Interviewer: The target is the photosystem II Psb27 protein from Fistulifera solaris.

Target sequence: MVKRTILLLAALTASTSAFTPLQTDTARRNFLQNTATAGAALVLLPTAPAWAELEVPPQSTEYTFPTDWGLTFKYEEDAAKVRKHMLIATALAKGAPDMEDFGKNLKKEMVDFVSYYRRFPKVAGKPSFSTLYTSINVVAGHYTSYGYKYPLPEKRRKRLYQEYAEIEKSLKRGR

Starting binder: GPEELTEDEMDLLFDIMAGEYFFLMQEYDKDGSGRLSPEQRRAFERDFADRERPAVERIRRRRQ

Backbone model:
């Protein structure tokens, strides 16, 4: 655990102190290889089932640039809005118009959302917040590693779409 | 359940911790320089390390 955390910090520190986001990818791969003791044992395992890989919707350059950025400070409304904007970001293909501006707006909104809501115990304990916070970490980490002009890779998109569905279900139940 | 994370769960843990790094830098780097004093760096590193266990717990809860 401590050795893994040190490797993670070193990888992320090297990336942020240099202008080369590819260093973070290399460090991430080294981290996974060095800490995944099952890696050699998993050589014999089949790839993920085809149905799990086929659940990812295709990317698109077609979208409507949102005009509703920013918090209203009503949790269920804000969580649904952030989820909606993240769903668009997850679906964007390379070359989508205004992709960089979209990413910058989403980054600010995600920072504001987490900063405001995580300090309220009644919100922080909600399953919707826990799942959305995890999704936010993944998207923010992507922007840190790759900037705003590169689409999310398929493995991350697959996981995010599952999380977005869970968030929607939780919010509908007041959770 | 098993104490070891799967390869997919390790990928997720890395992604979560990259996000935590991002949020911590927003808290510590008030002037936007990207530079932390030695005292700030030690505090940052402690806070970052402290976020791993909750991230692992979030991942394990998803196994249901």
């Amino acid at each position: 655990m401590v050795k893994r955390t040190i490797l993670l910090l070193a990888a992320l520190t090297a990336s942020t102190s240099a202008f080369t986001p590819l260093q973070t990818d290399t460090a991430r791969r080294n981290f996974l290889q060095n800490t995944a003791t099952a890696g050699a044992a998993l050589v014999l395992l089949p790839t993920a089932p085809a149905w799990a890989e086929l659940e990812v919707p295709p990317q698109s350059t077609e979208y409507t640039f949102p005009t509703d950025w920013g918090l209203t400070f009503k949790y269920e409304e804000d969580a649904a809005k952030v989820r909606k904007h993240m769903l668009i970001a997850t679906a964007l293909a390379k070359g989508a118009p205004d992709m960089e501006d979209f990413g910058k707006n989403l980054k600010k909104e995600m920072v504001d959302f987490v900063s405001y809501y995580r300090r309220f115990p009644k919100v922080a304990g909600k399953p919707s917040f826990s799942t959305l916070y995890t999704s936010i970490n993944v998207v923010a980490g992507h922007y840190t590693s790759y900037g705003y002009k590169y689409p999310l890779p398929e493995k991350r998109r697959k996981r995010l779409y599952q999380e977005y569905a869970e968030i929607e279900k939780s919010l509908k139940r007041g959770r | 359940g098993p104490e070891e994370l799967t390869e997919d769960e390790m990928d997720l843990l890395f992604d979560i911790m990259a996000g935590e790094y991002f949020f911590l830098m927003q808290e510590y780097d008030k002037d936007g320089s990207g530079r932390l004093s030695p005292e700030q760096r030690r505090a940052f590193e402690r806070d970052f390390a402290d976020r791993e266990r909750p991230a692992v717990e979030r991942i394990r809860r998803r196994r249901q």

All structures and binding outcomes here are computed, not measured.

What happens with p.Gly19Lys and p.Glu20Lys in the binder's first helix?

Designer: Predicted affinity decreases sharply, and the mutant has no reliable pose. Originally, Gly19 grazes target Asn137 and Gly141, while Glu20 hydrogen-bonds to target Tyr133 and Asn137. Lysine could crowd the first site or break the bonds at the second. The starting design remains the template.

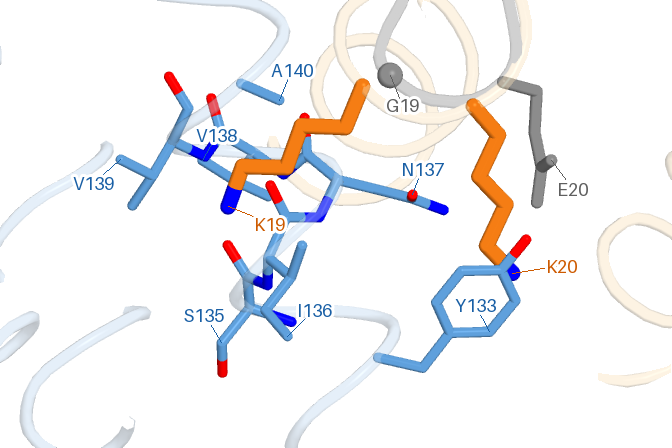
Mutations p.Gly19Lys and p.Glu20Lys overlaid on the earlier pose near target Tyr133 and Asn137, with old side chains gray, new ones orange and target residues blue. Dashes in these pictures mark polar contacts in a single prediction; the text goes by what most predictions agree on, which may be fewer bonds.

Interviewer: And p.Tyr21Asn with p.Phe48Tyr, one in each helix?

Designer: Predicted affinity is about the same, so the template stays. Both original rings rest against the target's N-terminal stretch, including Leu9 and Leu12. The pose shifts and neither replacement keeps a steady contact, suggesting that this packing contributes little.

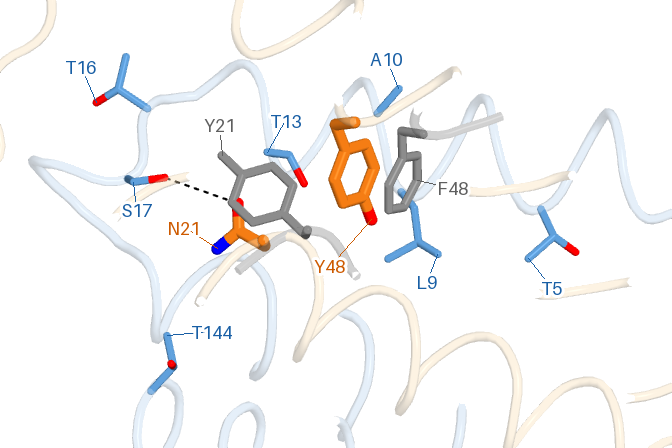
Mutations p.Tyr21Asn and p.Phe48Tyr with target Thr5, Leu9 and Thr13.

Interviewer: What about p.Leu12His?

Designer: It is predicted to improve binding and becomes the template. Like leucine, histidine packs against target Arg159, but its polar ring may suit these charged surroundings better. Elsewhere, binder Glu20 gains packing against target Tyr133 and Asn137, and binder Arg62 gains a salt bridge to target Glu166.

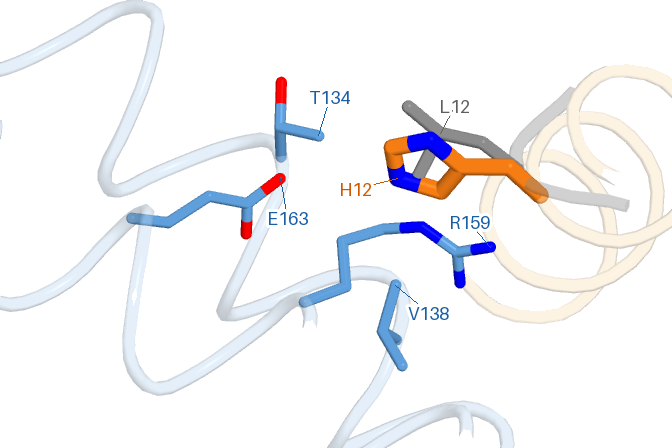
Mutation p.Leu12His with target Arg159 and Glu163.

Interviewer: Suppose we combine p.Asp8Tyr, p.His12Ala, p.Phe22Gln and p.Phe44Ser?

Designer: The calculation strongly disfavors that mutant and cannot place it confidently. In the template, Asp8 pairs with target Lys155, His12 meets target Arg159, and Phe22 lies against target Lys107, Val111 and Ala140; Phe44 has no steady partner. Losing charge or packing could each be responsible.

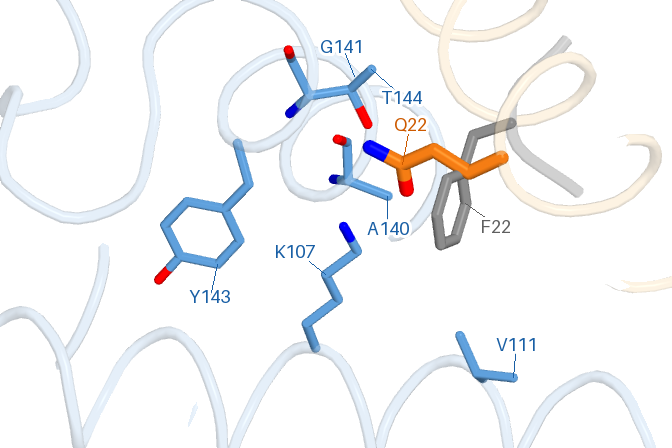
Mutation p.Phe22Gln overlaid on the earlier pose beside target Lys107, Val111 and Ala140.

Interviewer: How does p.Arg62Met fare, near the end of the second helix?

Designer: Predicted binding is essentially unchanged, and it is not carried forward. Arginine forms salt bridges with target Glu163 and Glu166 and hydrogen-bonds to Gln162. Methionine instead packs against target Thr134 in a shifted pose, perhaps compensating for the lost polar contacts.

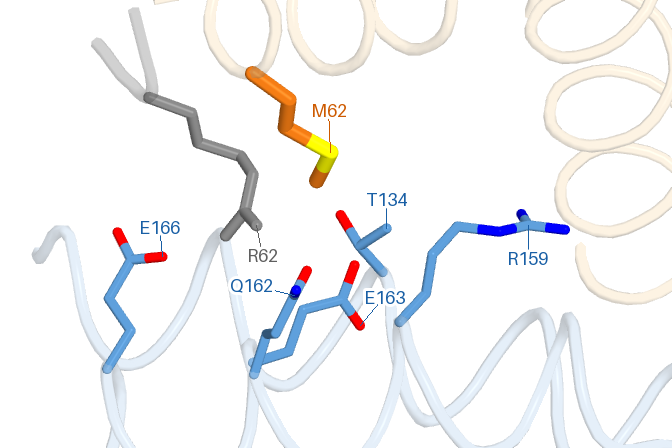
Mutation p.Arg62Met with target Thr134, Glu163 and Glu166.

Interviewer: What of p.Ala18Ser, p.Glu20Arg, p.Phe22Ser and p.Arg58Leu?

Designer: They are expected to reduce affinity greatly, leaving no dependable pose. Binder Ala18 only brushes target Gly141, but Glu20 hydrogen-bonds to target Tyr133 and Arg58 to target Thr134. Those bonds and the binder's Phe22 packing are all at risk, so no single mutation can be blamed.

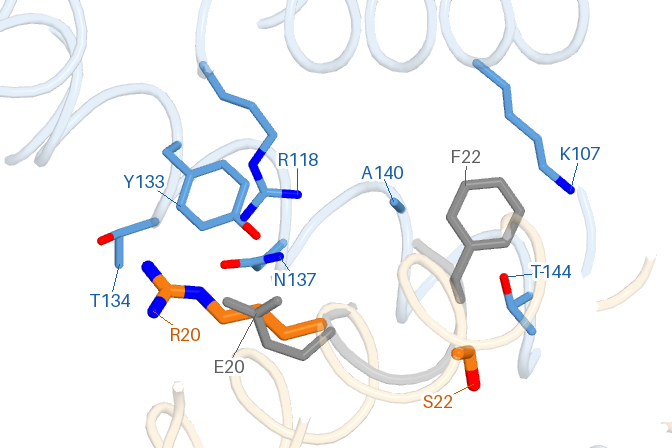
Mutations p.Phe22Ser and p.Glu20Arg overlaid on the earlier pose near target Lys107, Tyr133 and Asn137.

Interviewer: And p.Glu20Asp, p.Tyr21Leu, p.Ala49Leu and p.Glu52Ala?

Designer: This mutant is predicted to bind far worse, and its placement is uncertain. Aspartate keeps the charge of binder Glu20 but may be too short to reach target Tyr133. However, the template's Tyr21 and Glu52 also hydrogen-bond, to target Thr16 and Thr5 respectively, so the cause is unresolved. Binder Ala49 has no stable contact.

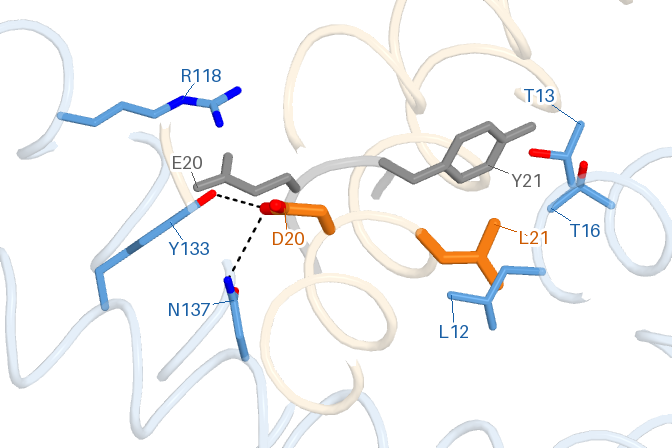
Mutations p.Tyr21Leu and p.Glu20Asp with target Thr16, Tyr133 and Asn137.

Interviewer: What does p.Leu13Tyr do?

Designer: The calculation shows no clear preference, so leucine stays. It has no lasting target contact, whereas tyrosine reaches target Leu8. The pose shifts and the second helix loses contacts with target Thr5 and Leu9, possibly cancelling any benefit.

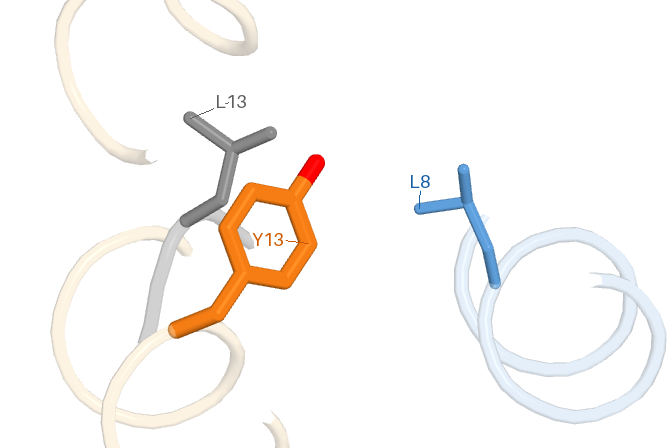
Mutation p.Leu13Tyr with target Leu8.

Interviewer: How about p.Gly19Ser with p.Arg61Thr?

Designer: The pair is predicted to impair binding severely, with no convincing pose. In the template, Gly19 skims target Asn137 and Gly141, and Arg61 skims target Ser130. Such light contacts explain little, though position 19 may lack room for even serine.

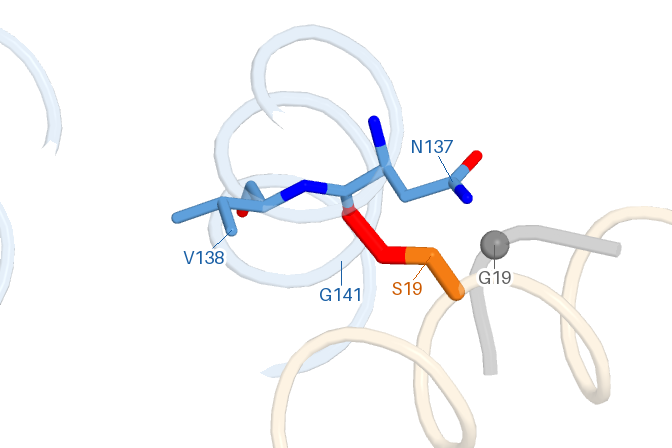
Mutation p.Gly19Ser with target Asn137, Val138 and Gly141.

Interviewer: And p.Asp15Asn?

Designer: Predicted affinity decreases greatly. Asparagine still packs against target Val138 and Arg156, but the salt bridge to Arg156 becomes a neutral hydrogen bond. Because the side chains are similar in size, charge probably matters here. New contacts with target Arg28, Phe31 and Thr35 apparently do not compensate.

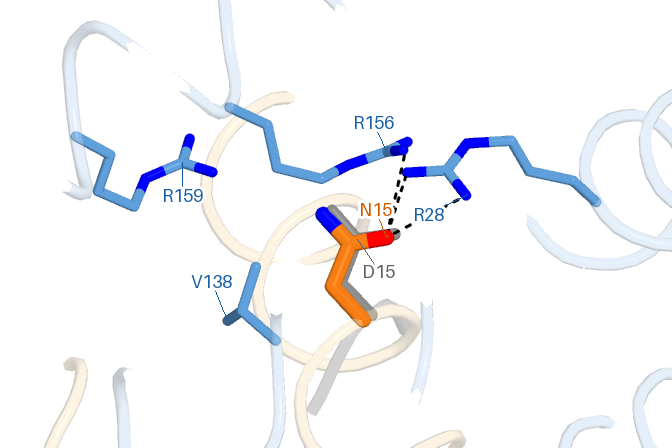
Mutation p.Asp15Asn, with the old binder overlaid on the new pose, near target Val138 and Arg156.

Interviewer: What happens with p.Ala49Pro in the second helix?

Designer: It is favored by the calculation and joins His12 in the template. Neither alanine nor proline touches the target steadily. The pose shifts, bringing binder Ala18 against target Gly141 and binder Phe23 against target Met110. Proline may act indirectly by reshaping the helix.

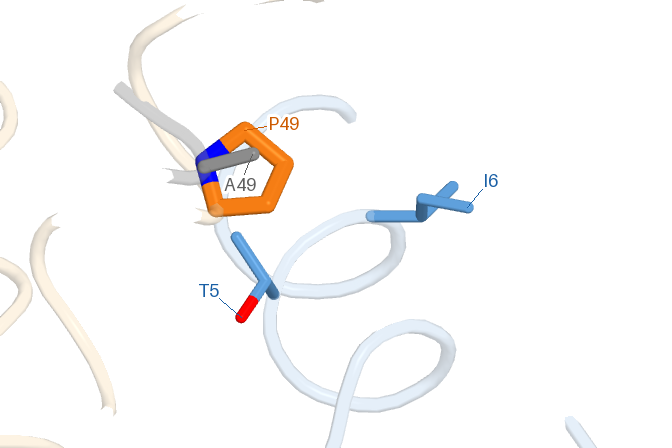
Mutation p.Ala49Pro with target Thr5 and Ile6.

Interviewer: What about p.Asp11Asn, p.His12Glu, p.Phe14Gly and p.Glu20Leu?

Designer: They are expected to reduce affinity drastically, and no trustworthy pose emerges. In the template, Asp11 forms a salt bridge with target Lys155, while His12 and Phe14 pack against target Arg159 and Arg4 respectively. Leucine cannot reproduce Glu20's hydrogen bond to target Tyr133, and glycine may loosen the helix. Their effects cannot be separated.

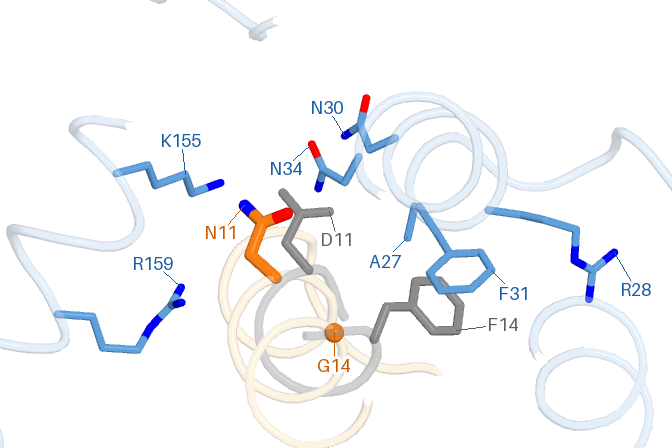
Mutations p.Asp11Asn and p.Phe14Gly overlaid on the earlier pose with target Arg28, Phe31 and Lys155.

Interviewer: And p.Ile16Val, p.Ala18Arg, p.Glu45Asn and p.Arg62Met?

Designer: Predicted affinity increases, and all four enter the template. In a shifted pose, Val16 keeps isoleucine's contact with target Asn137 but loses Thr134. Arg18 retains alanine's contact with target Gly141, adds Leu12 and hydrogen-bonds to Ser145, despite approaching the like-charged Arg156. Met62 trades a salt bridge with target Glu166 for packing against Thr131, Thr134 and Glu163. Position 45 stays without a steady partner.

Binder His12 also gains a hydrogen bond to target Glu163, and binder Glu20 one to Asn137. Methionine alone made little difference earlier, so the credit belongs to the combination.

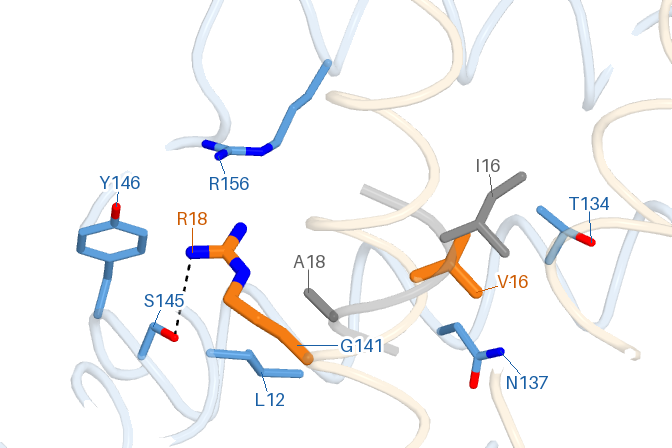
Mutations p.Ala18Arg and p.Ile16Val with target Asn137, Gly141, Ser145 and Arg156.

Interviewer: How do p.Met10Lys and p.Phe14Lys fare?

Designer: The mutant is predicted to bind better and becomes the template. Met10 grazes target Arg4 and Leu8, and Phe14 packs against target Leu8 and Leu12; neither lysine holds a contact. As the pose shifts, binder Phe23 gains target Asn137, while binder Arg18 loses its bond to Ser145. The contacts do not clearly explain the gain, though lysines may suit exposed positions.

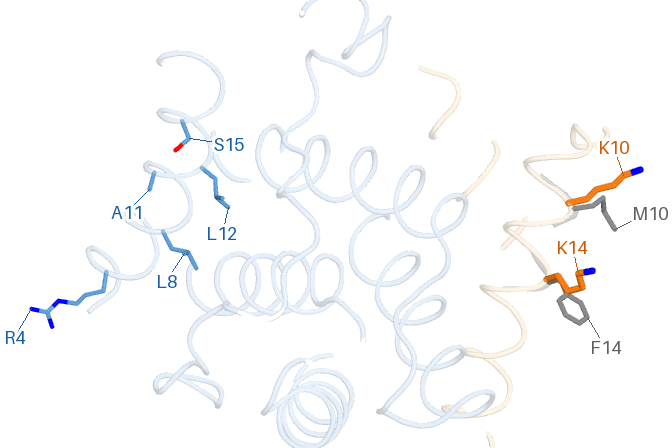
Mutations p.Phe14Lys and p.Met10Lys with target Arg4, Leu8 and Leu12.

Interviewer: What does p.Val16Trp do?

Designer: It is strongly disfavored by the calculation and yields no reliable pose. Valine sits against target Asn137, as isoleucine did. Tryptophan's large ring probably cannot fit between the helices.

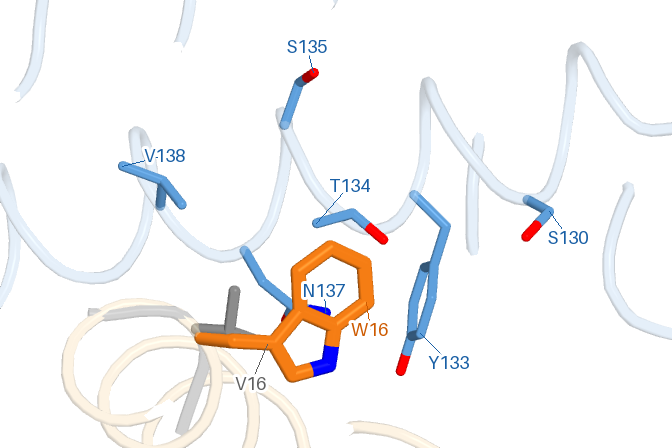
Mutation p.Val16Trp overlaid on the earlier pose near target Thr134, Asn137 and Val138.

Interviewer: And p.Asp15Gly, p.Gln26Lys, p.Arg58Tyr and p.Met62Ser?

Designer: They are predicted to impair binding heavily, leaving the pose undetermined. Glycine cannot form Asp15's salt bridge with target Arg156, a loss that seemed costly before. But the template's Arg58 also packs against target Ser130 and Tyr133, Met62 against target Thr131, Thr134 and Glu163, and Gln26 brushes target Val111, so the blame may be shared.

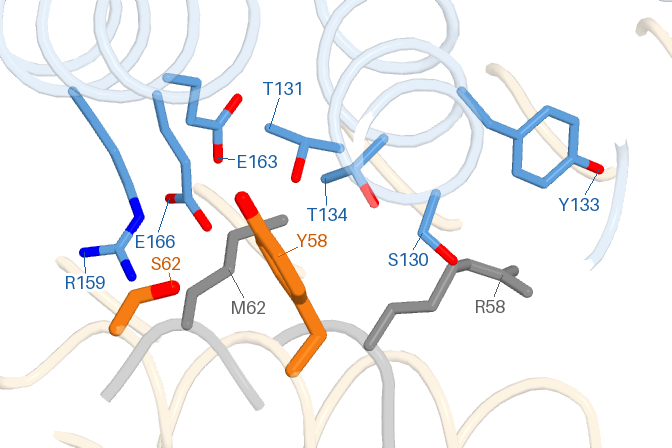
Mutations p.Arg58Tyr and p.Met62Ser with target Ser130, Tyr133, Thr134 and Glu163.

Interviewer: Which design is best overall?

Designer: The template carrying p.Met10Lys, p.Leu12His, p.Phe14Lys, p.Ile16Val, p.Ala18Arg, p.Glu45Asn, p.Ala49Pro and p.Arg62Met. It is predicted to bind far better than the starting design, with a confidently modelled interface.

Final binder: GPEELTEDEKDHLKDVMRGEYFFLMQEYDKDGSGRLSPEQRRAFNRDFPDRERPAVERIRRMRQ

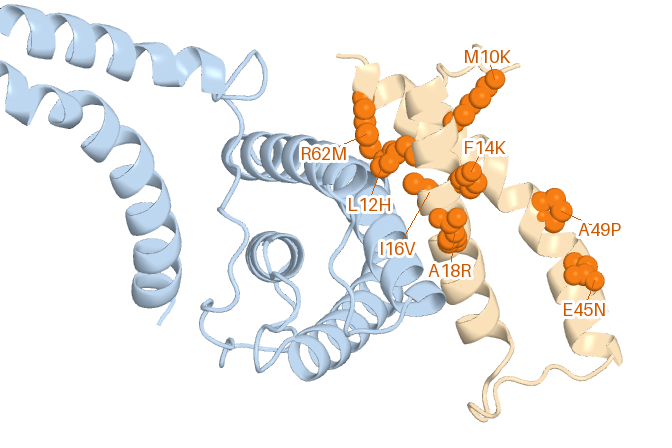
The final complex, with the target pale blue, the binder pale orange and side chains that differ from the start as orange spheres.

Interviewer: What does this target want from a binder?

Designer: The predictions favor a first helix with acids facing the target's basic residues: Asp8 and Asp11 at Lys155, Glu27 at Arg118 and, best supported, Asp15 at Arg156. They also favor histidine at binder position 12, beside target Arg159 and Glu163.

In the modelled interface, binder Glu20 hydrogen-bonds to target Tyr133 and Asn137, while binder Phe22 and Phe23 cover the nonpolar patch around target Val111 and Ala140. From the second helix, Arg58 and Met62 lay long side chains against target Tyr133 and Thr134 respectively, with Pro49 apparently helping indirectly.

The calculations argue against neutralizing Asp15 or putting tryptophan-sized bulk at position 16. Keeping Gly19, Glu20 and Phe22 looks prudent, though each changed only alongside other residues. Packing against the target's N-terminal stretch appears dispensable.